Researcher: The target is a bacterial helix-turn-helix conjugative transposon-like domain-containing protein.

Target sequence: MGNPNLLPYETIVRATNGEPEAVDEVLRHYSKQIRIAAIENGHIDRDTEDSIKQRLVTALFKFRFDEQKV

Starting nanobody, numbered sequentially along the chain: QVQLQESGGGLVQPGGSLRLSCAASGFTVSDYYMSWVRQAPGEGREWVSTISPNGRDTYYADSVKGRFTIARDNVKNTLYLLMDSLKSDDTAVYYCARLGSVGSGKTYWGQGTQVTVSS

Predicted structure:
């Protein structure tokens, strides 16, 4: 029974590694927050929702590759 | 044995197009997030694009969005990067990468293919 609003740190780390189930878990976990941020004028703006998802996933992959620059 | 072999690089004029290929062996490309990463001379690595395991989701760096397309052929077990409207800033060695390895989170890289955009 974990707090459904908290994502385990290990899952975040695995997502930055690009592990498919971890990336999916991050997207699923924040899907409600992403949809709320995409609401304009009382309805979901799908272009905004997709943009926020793109930025989240982009940040994961940019973070992953910067960690590989050693 | 996981192996990645990039090809399709070359010399092209600004505004030109290229298709890069990455033949994969030792794993099935549709089981993993697959990425293209590039490195220009004297610069750090730059993430370019990623495709999800099911192929439904594609992601691009702002610097290439609208110009590059990531794709794959699951039958040939091959990843592609279709590059259009090439600019001198796109000059780099391009690598394909497999993410999400079991255990250490190890990323597998190919040896790269050179793309040179010059007039």
């Amino acid at each position: 029974m974990g707090n459904p609003n908290l994502l385990p740190y290990e899952t975040i780390v695995r997502a930055t590694n690009g592990e498919p189930e971890a990336v999916d878990e991050v997207l699923r976990h924040y899907s409600k927050q992403i949809r709320i941020a995409a609401i304009e004028n009382g309805h979901i703006d799908r272009d905004t929702e997709d943009s926020i998802k793109q930025r989240l996933v982009t940040a994961l992959f940019k973070f992953r590759f910067d960690e590989q620059k050693v | 044995q996981v192996q990645l072999q990039e090809s399709g690089g070359g010399l092209v004029q600004p505004g030109g197009s290229l298709r890069l290929s990455c033949a994969a062996s030792g794993f099935t490309v549709s089981d993993y997030y697959m990425s293209w990463v590039r490195q220009a001379p004297g610069e750090g690595r730059e993430w370019v694009s990623t495709i999800s395991p099911n192929g439904r989701d594609t992601y691009y760096a702002d610097s290439v969005k609208g110009r590059f397309t990531i794709a794959r052929d699951n039958v040939k077990n091959t990843l592609y990067l279709l590059m259009d409207s090439l600019k001198s800033d796109d000059t780099a060695v391009y690598y394909c990468a497999r993410l999400g390895s079991v255990g250490s989170g190890k990323t597998y890289w190919g040896q790269g293919t050179q793309v040179t955009v010059s007039s």

Modeller: However plausible, the structures and binding effects described here are computed, not measured.

Researcher: Tell me if S35->R, in the binder's CDR1, compromises binding.

Modeller: Yes, predicted binding is compromised. The small serine rests against target F65, while the arginine variant cannot be placed reliably on the target. A long, charged side chain probably fits poorly beside that aromatic ring. The starting design remains our template, the best design so far, on which each mutation is made.

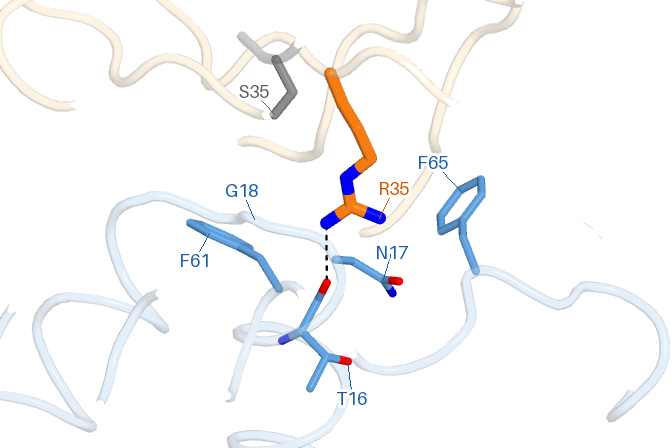
S35->R near target N17, F61 and F65, with the old side chain gray, the new one orange and target residues blue. Throughout, dashed lines are the polar contacts of just the one model drawn; a bond that most other predictions lack is treated as absent in the text.

Researcher: If the binder carried S104->R in CDR3, would its binding get stronger?

Modeller: No, predicted binding stays about the same. Serine has no lasting contact with the target, and arginine only grazes target E19. Opposite charges can attract, but such a glancing encounter seems to add little. The template keeps serine.

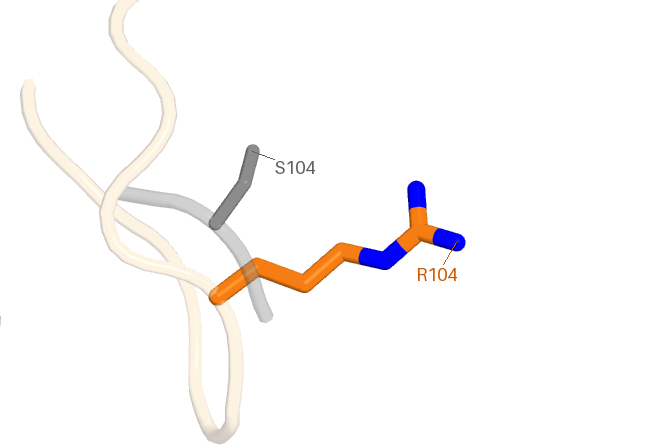
S104->R, with no target residue near enough to be drawn.

Researcher: If the Y59->V variant were made in CDR2, would it lose grip on the target?

Modeller: No, its modelled grip stays about the same. Tyrosine lies against target Q54, V57 and F61. Valine no longer reaches F61 but keeps the others, which suggests that a compact hydrophobic group can do the essential work here. Tyrosine stays in the template.

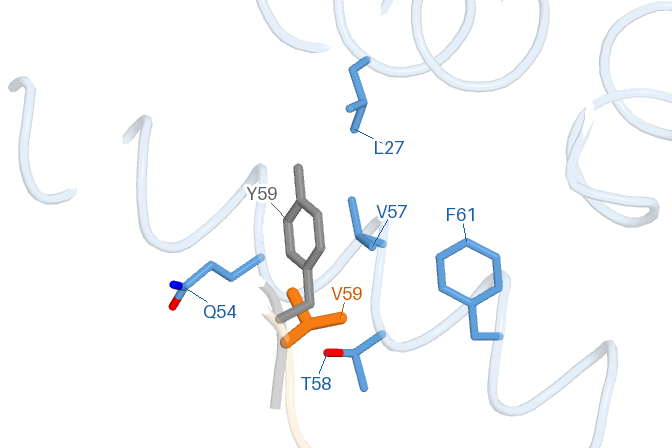
Y59->V beside target Q54, V57 and F61.

Researcher: Evaluate how G105->D, in CDR3, affects this binder compared with the template.

Modeller: It probably matches the template in predicted binding. Glycine's backbone forms a hydrogen bond with target R64. Aspartate preserves that bond and adds contact with target N17, but no salt bridge to the arginine appears. The cost of partly shielding a charge from water may cancel the extra packing. The mutation is not kept.

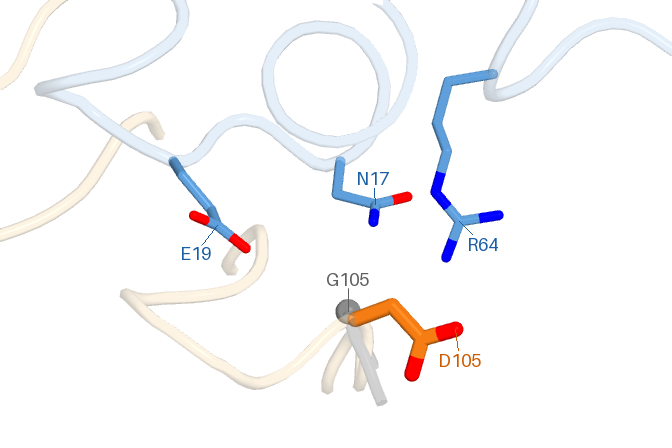
G105->D with target N17, E19 and R64.

Researcher: Suppose someone swapped in Y59->G. Would that be an upgrade for binding?

Modeller: No, a predicted downgrade. Glycine has no side chain to cover target Q54, V57 and F61 as tyrosine does, and no dependable bound arrangement emerges. Since valine is tolerated, the likely problem is losing hydrophobic packing altogether, perhaps along with a looser backbone.

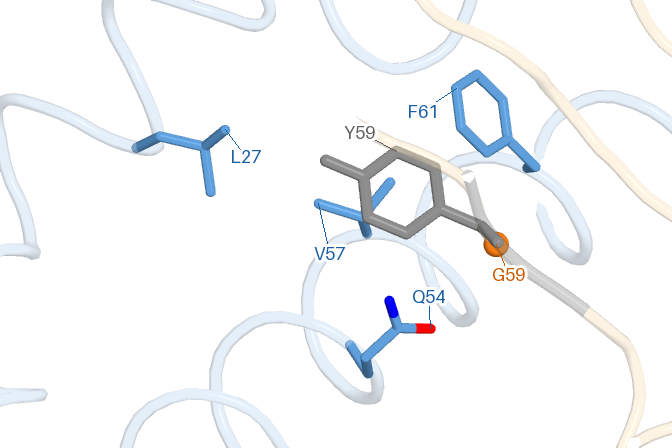
Y59->G overlaid on the template's pose, near target Q54, V57 and F61.

Researcher: Tell me if S35->G compromises binding.

Modeller: Yes, binding is predicted to suffer. The mutation removes the serine side chain that meets target F65, and the binder's placement becomes uncertain. With both arginine and glycine faring worse, I infer that this spot suits a small side chain that fills the space without crowding it.

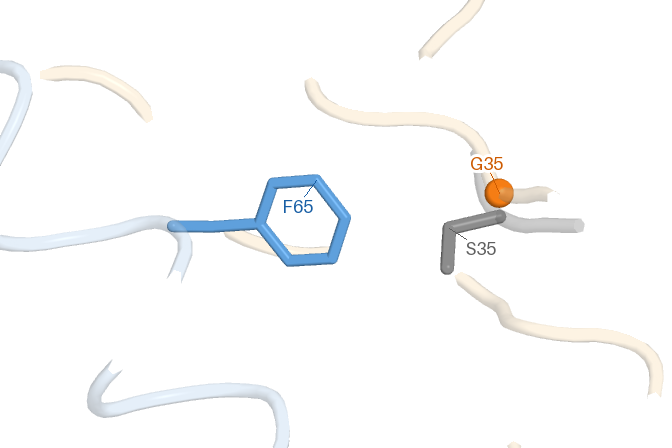
S35->G next to target F65.

Researcher: If the binder carried Y59->F, would it bind more strongly?

Modeller: No, computed binding is about level. Phenylalanine keeps the ring but lacks the hydroxyl, and of tyrosine's target partners it retains only V57. The backbone hydrogen bond between binder G100 and target N17 also disappears. The contacts don't explain why these losses cost so little, although packing against V57 is common to tyrosine, valine and phenylalanine. The template is unchanged.

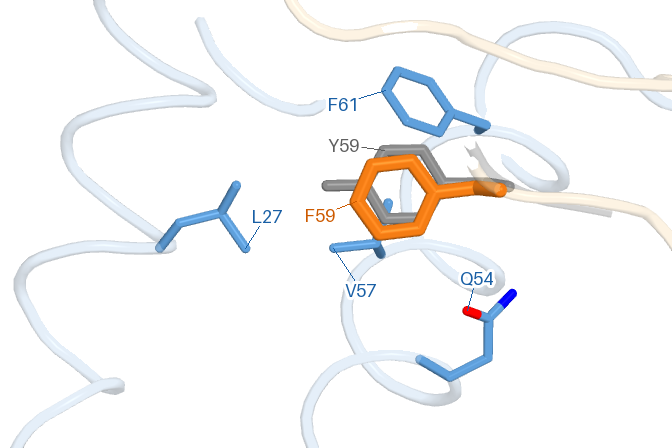
Y59->F among target L27, Q54, V57 and F61.

Researcher: If the T107->I variant were made in CDR3, would it lose grip?

Modeller: No, its grip is predicted to tighten. Threonine makes a hydrogen bond to target R64, whereas isoleucine nestles against both R64 and F65. Arginine has a hydrocarbon stem beneath its charged tip, and together with the phenylalanine ring it can offer a greasy surface. Covering that surface is plausibly worth more than a hydrogen bond that competes with water. I107 joins the template.

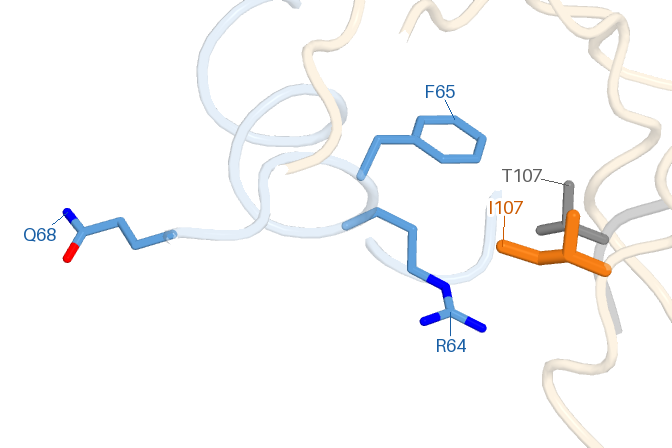
T107->I with target R64, F65 and Q68.

Researcher: Evaluate Y59->S against this updated template.

Modeller: It is expected to underperform by a wide margin. Tyrosine in this template contacts target Q54 and V57, while the serine variant has no trustworthy docking. Serine is short and polar, so it probably cannot supply the nonpolar surface that valine and phenylalanine preserve.

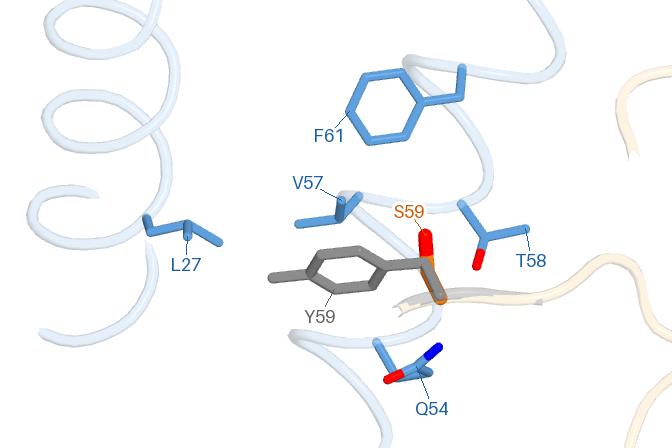
Y59->S overlaid on the template's pose, beside target Q54, V57 and F61.

Researcher: Suppose someone swapped in G105->P. Would that be an upgrade?

Modeller: Yes, a predicted upgrade. The backbone hydrogen bond at this position switches from target R64 to target N17. Elsewhere, binder A97 loses contact with target F65, and binder R45 comes near the likewise positive target R64. Neither change looks helpful, so contacts alone don't explain the gain. Proline restricts the backbone and may hold CDR3 in a shape suited to binding. The template now carries P105 and I107.

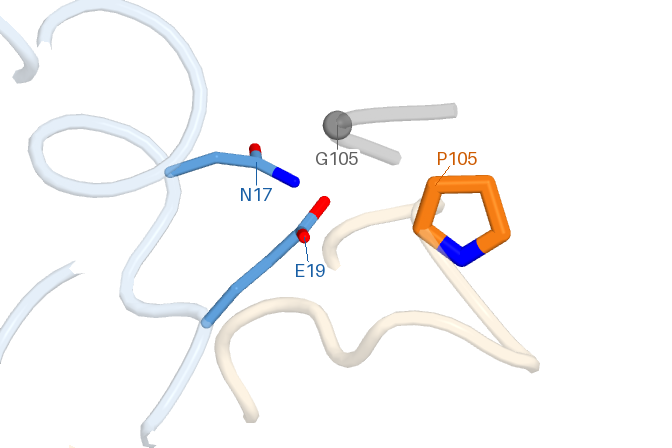
G105->P near target N17 and E19, with the previous binder overlaid on the new pose.

Researcher: Tell me if V102->I, also in CDR3, compromises binding.

Modeller: No, modelled binding is intact and about the same. Valine just brushes target E19 and E21, while the longer isoleucine settles against E21. An acidic patch probably offers little reward for extra hydrocarbon, and the template keeps valine.

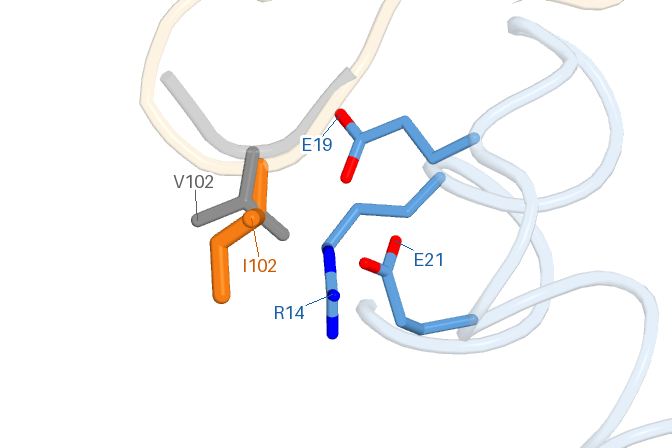
V102->I with target R14, E19 and E21.

Researcher: If the binder carried G100->P in the same loop, would its binding get stronger?

Modeller: No, it is predicted to weaken sharply instead. Glycine forms a backbone-to-backbone hydrogen bond with target N17. Proline, which has no amide hydrogen to donate, touches N17 without that bond, and renewed contact between binder Y59 and target F61 does not compensate. The bond also vanishes in the Y59->F round at little cost, so proline's bulk or restricted backbone angles probably contribute here.

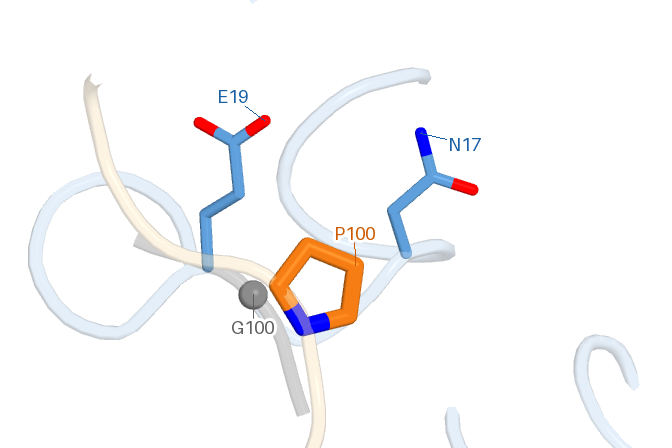
G100->P beside target N17 and E19.

Researcher: If the D57->Q variant were made in CDR2, would it lose grip on the target?

Modeller: No, its computed grip tightens. Aspartate has no consistent target partner. Glutamine lightly touches target Q54, and binder Y59 regains its packing against target F61. The direct contact is too faint to be a convincing explanation alone, but removing a negative charge at the interface edge may help this region settle. Q57 is carried forward with P105 and I107.

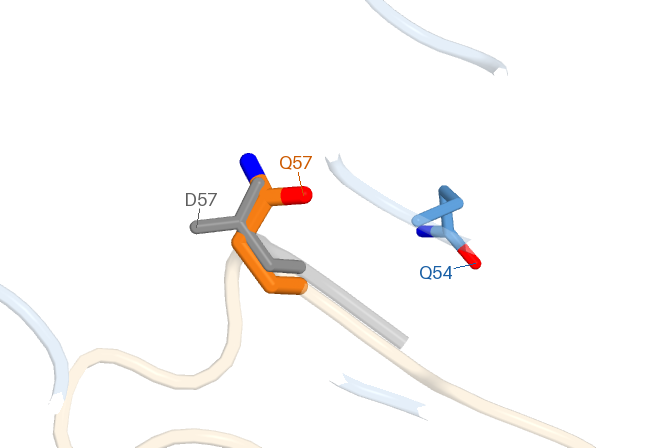
D57->Q near target Q54.

Researcher: Evaluate how Y33->W, in CDR1, compares with that template.

Modeller: It falls far below the template in the predictions. Tyrosine sits against target P20, V23 and F61. Tryptophan keeps those partners and adds both packing and a hydrogen bond to the backbone of target G18. Binder S35 regains contact with target F65, but binder P53 loses target P20. The larger ring may disturb the neighboring fit, though the contacts don't clearly account for so large a drop.

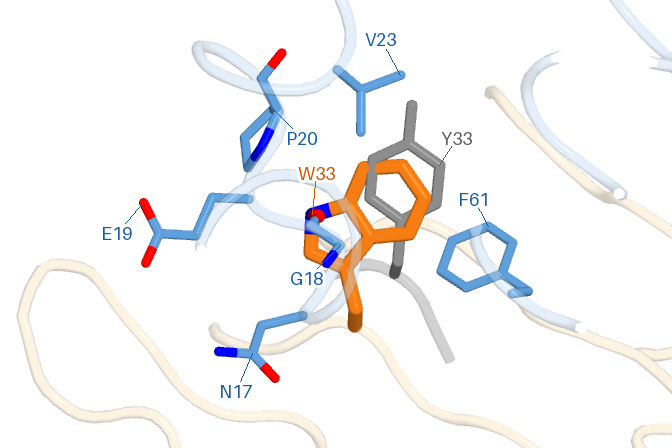
Y33->W among target G18, P20, V23 and F61.

Researcher: Suppose someone swapped in T58->H in the binder's CDR2. Would that be an upgrade?

Modeller: No, the prediction is more of a wash. Threonine and histidine both form a hydrogen bond to target Q54 through their backbone, so changing the side chain leaves that interaction available. The template retains threonine.

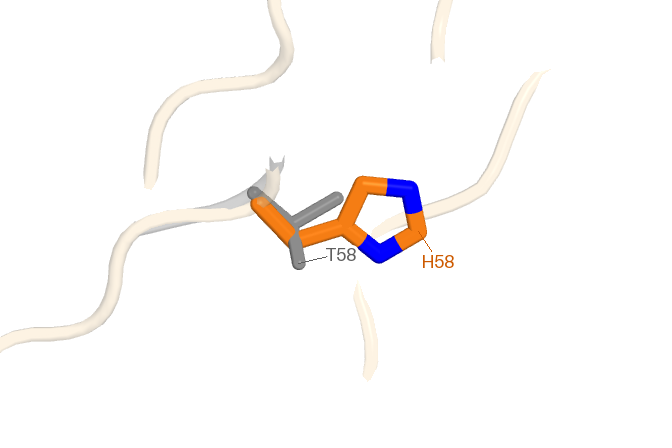
Binder mutation T58->H, with no target residue close enough to be drawn.

Researcher: Tell me if T58->N, at that same position, compromises binding.

Modeller: No, predicted binding holds at about the same level. Asparagine makes the same backbone hydrogen bond to target Q54 as threonine. Together with histidine, this suggests that the main chain matters more here than the choice of polar side chain. Threonine again stays.

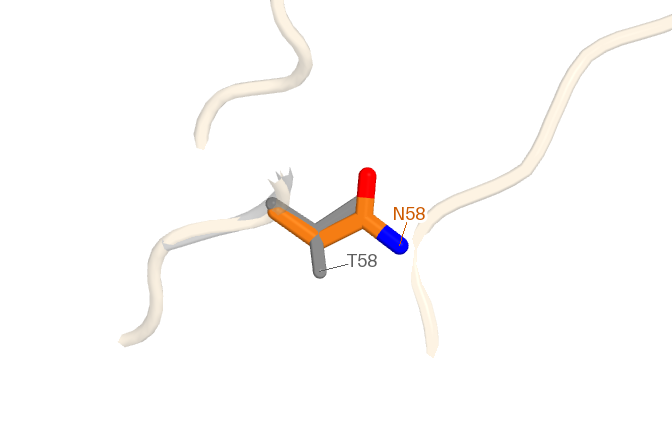
Binder mutation T58->N, with no target residue within drawing range.

Researcher: If the binder carried Y33->L, would its binding get stronger?

Modeller: No, it is expected to become much weaker. Tyrosine spans target P20, V23 and F61, but the leucine variant yields no reliable complex. Leucine is hydrophobic, yet shorter and branched rather than flat. Given the tryptophan result, this site seems to need a particular size and shape as well as a nonpolar surface.

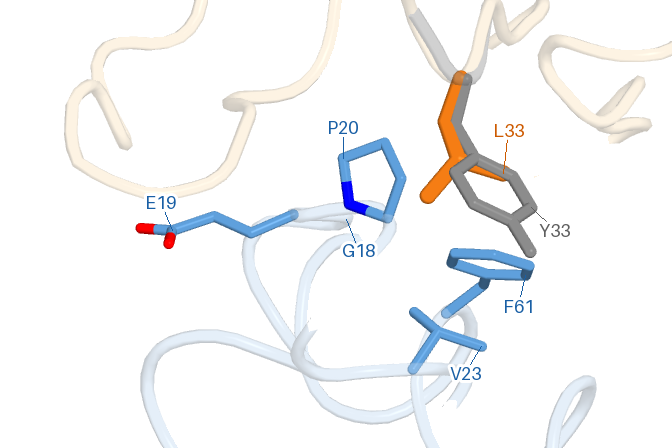
Y33->L overlaid on the template's pose, near target P20, V23 and F61.

Researcher: If the I107->Q variant were made, would it lose grip?

Modeller: Yes, its predicted grip loosens greatly. Isoleucine covers target R64 and F65. Glutamine still lies against R64 and forms hydrogen bonds with it and with target N17, including the N17 backbone, but it leaves F65. Elsewhere, binder S35 and A97 pick up contact with F65, and binder P105 regains a backbone bond to N17. As with threonine, polar bonds here apparently cannot replace hydrophobic packing against the ring. Isoleucine stays.

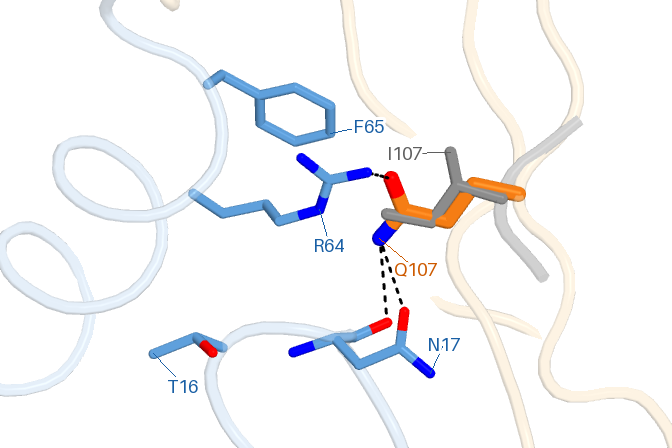
I107->Q with target N17, R64 and F65.

Researcher: Which design comes out best overall?

Modeller: The one carrying D57->Q/G105->P/T107->I. It is predicted to bind far better than the starting nanobody, and its interface is modelled with confidence.

Its sequence: QVQLQESGGGLVQPGGSLRLSCAASGFTVSDYYMSWVRQAPGEGREWVSTISPNGRQTYYADSVKGRFTIARDNVKNTLYLLMDSLKSDDTAVYYCARLGSVGSPKIYWGQGTQVTVSS

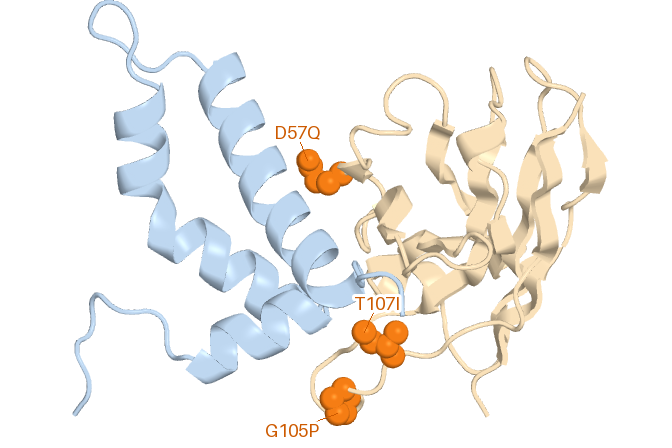
The whole final complex, with the target pale blue, the binder pale orange and the side chains that differ from the start as orange spheres.

Researcher: What does this target want from a binder?

Modeller: The predictions favor a close hydrophobic fit around target F61 and F65. Binder Y33, T50 and Y59 meet F61, binder V37, I107 and W109 meet F65, and binder W47 and L99 touch both. Backbone hydrogen bonds add to this, linking binder G100 to target N17, binder T58 to target Q54, and binder R45 and W47 to target E67 and D66 respectively. Several of these positions are never mutated here, so their importance is inferred from the structure alone.

Among the binder positions that are varied, the predictions favor tyrosine at 33, a small serine at 35, a hydrophobic or aromatic side chain at 59 and nonpolar isoleucine at 107. They also favor neutral glutamine over aspartate at 57, and a CDR3 with glycine at 100 but proline at 105. Positions 58, 102 and 104 tolerate the substitutions tried without benefit.

They argue against arginine or glycine at 35, tryptophan or leucine at 33, glycine or serine at 59, and proline at 100. They also warn against judging a mutation by the hydrogen bonds it adds: at binder position 107, the better predicted choice is the side chain that covers target F65.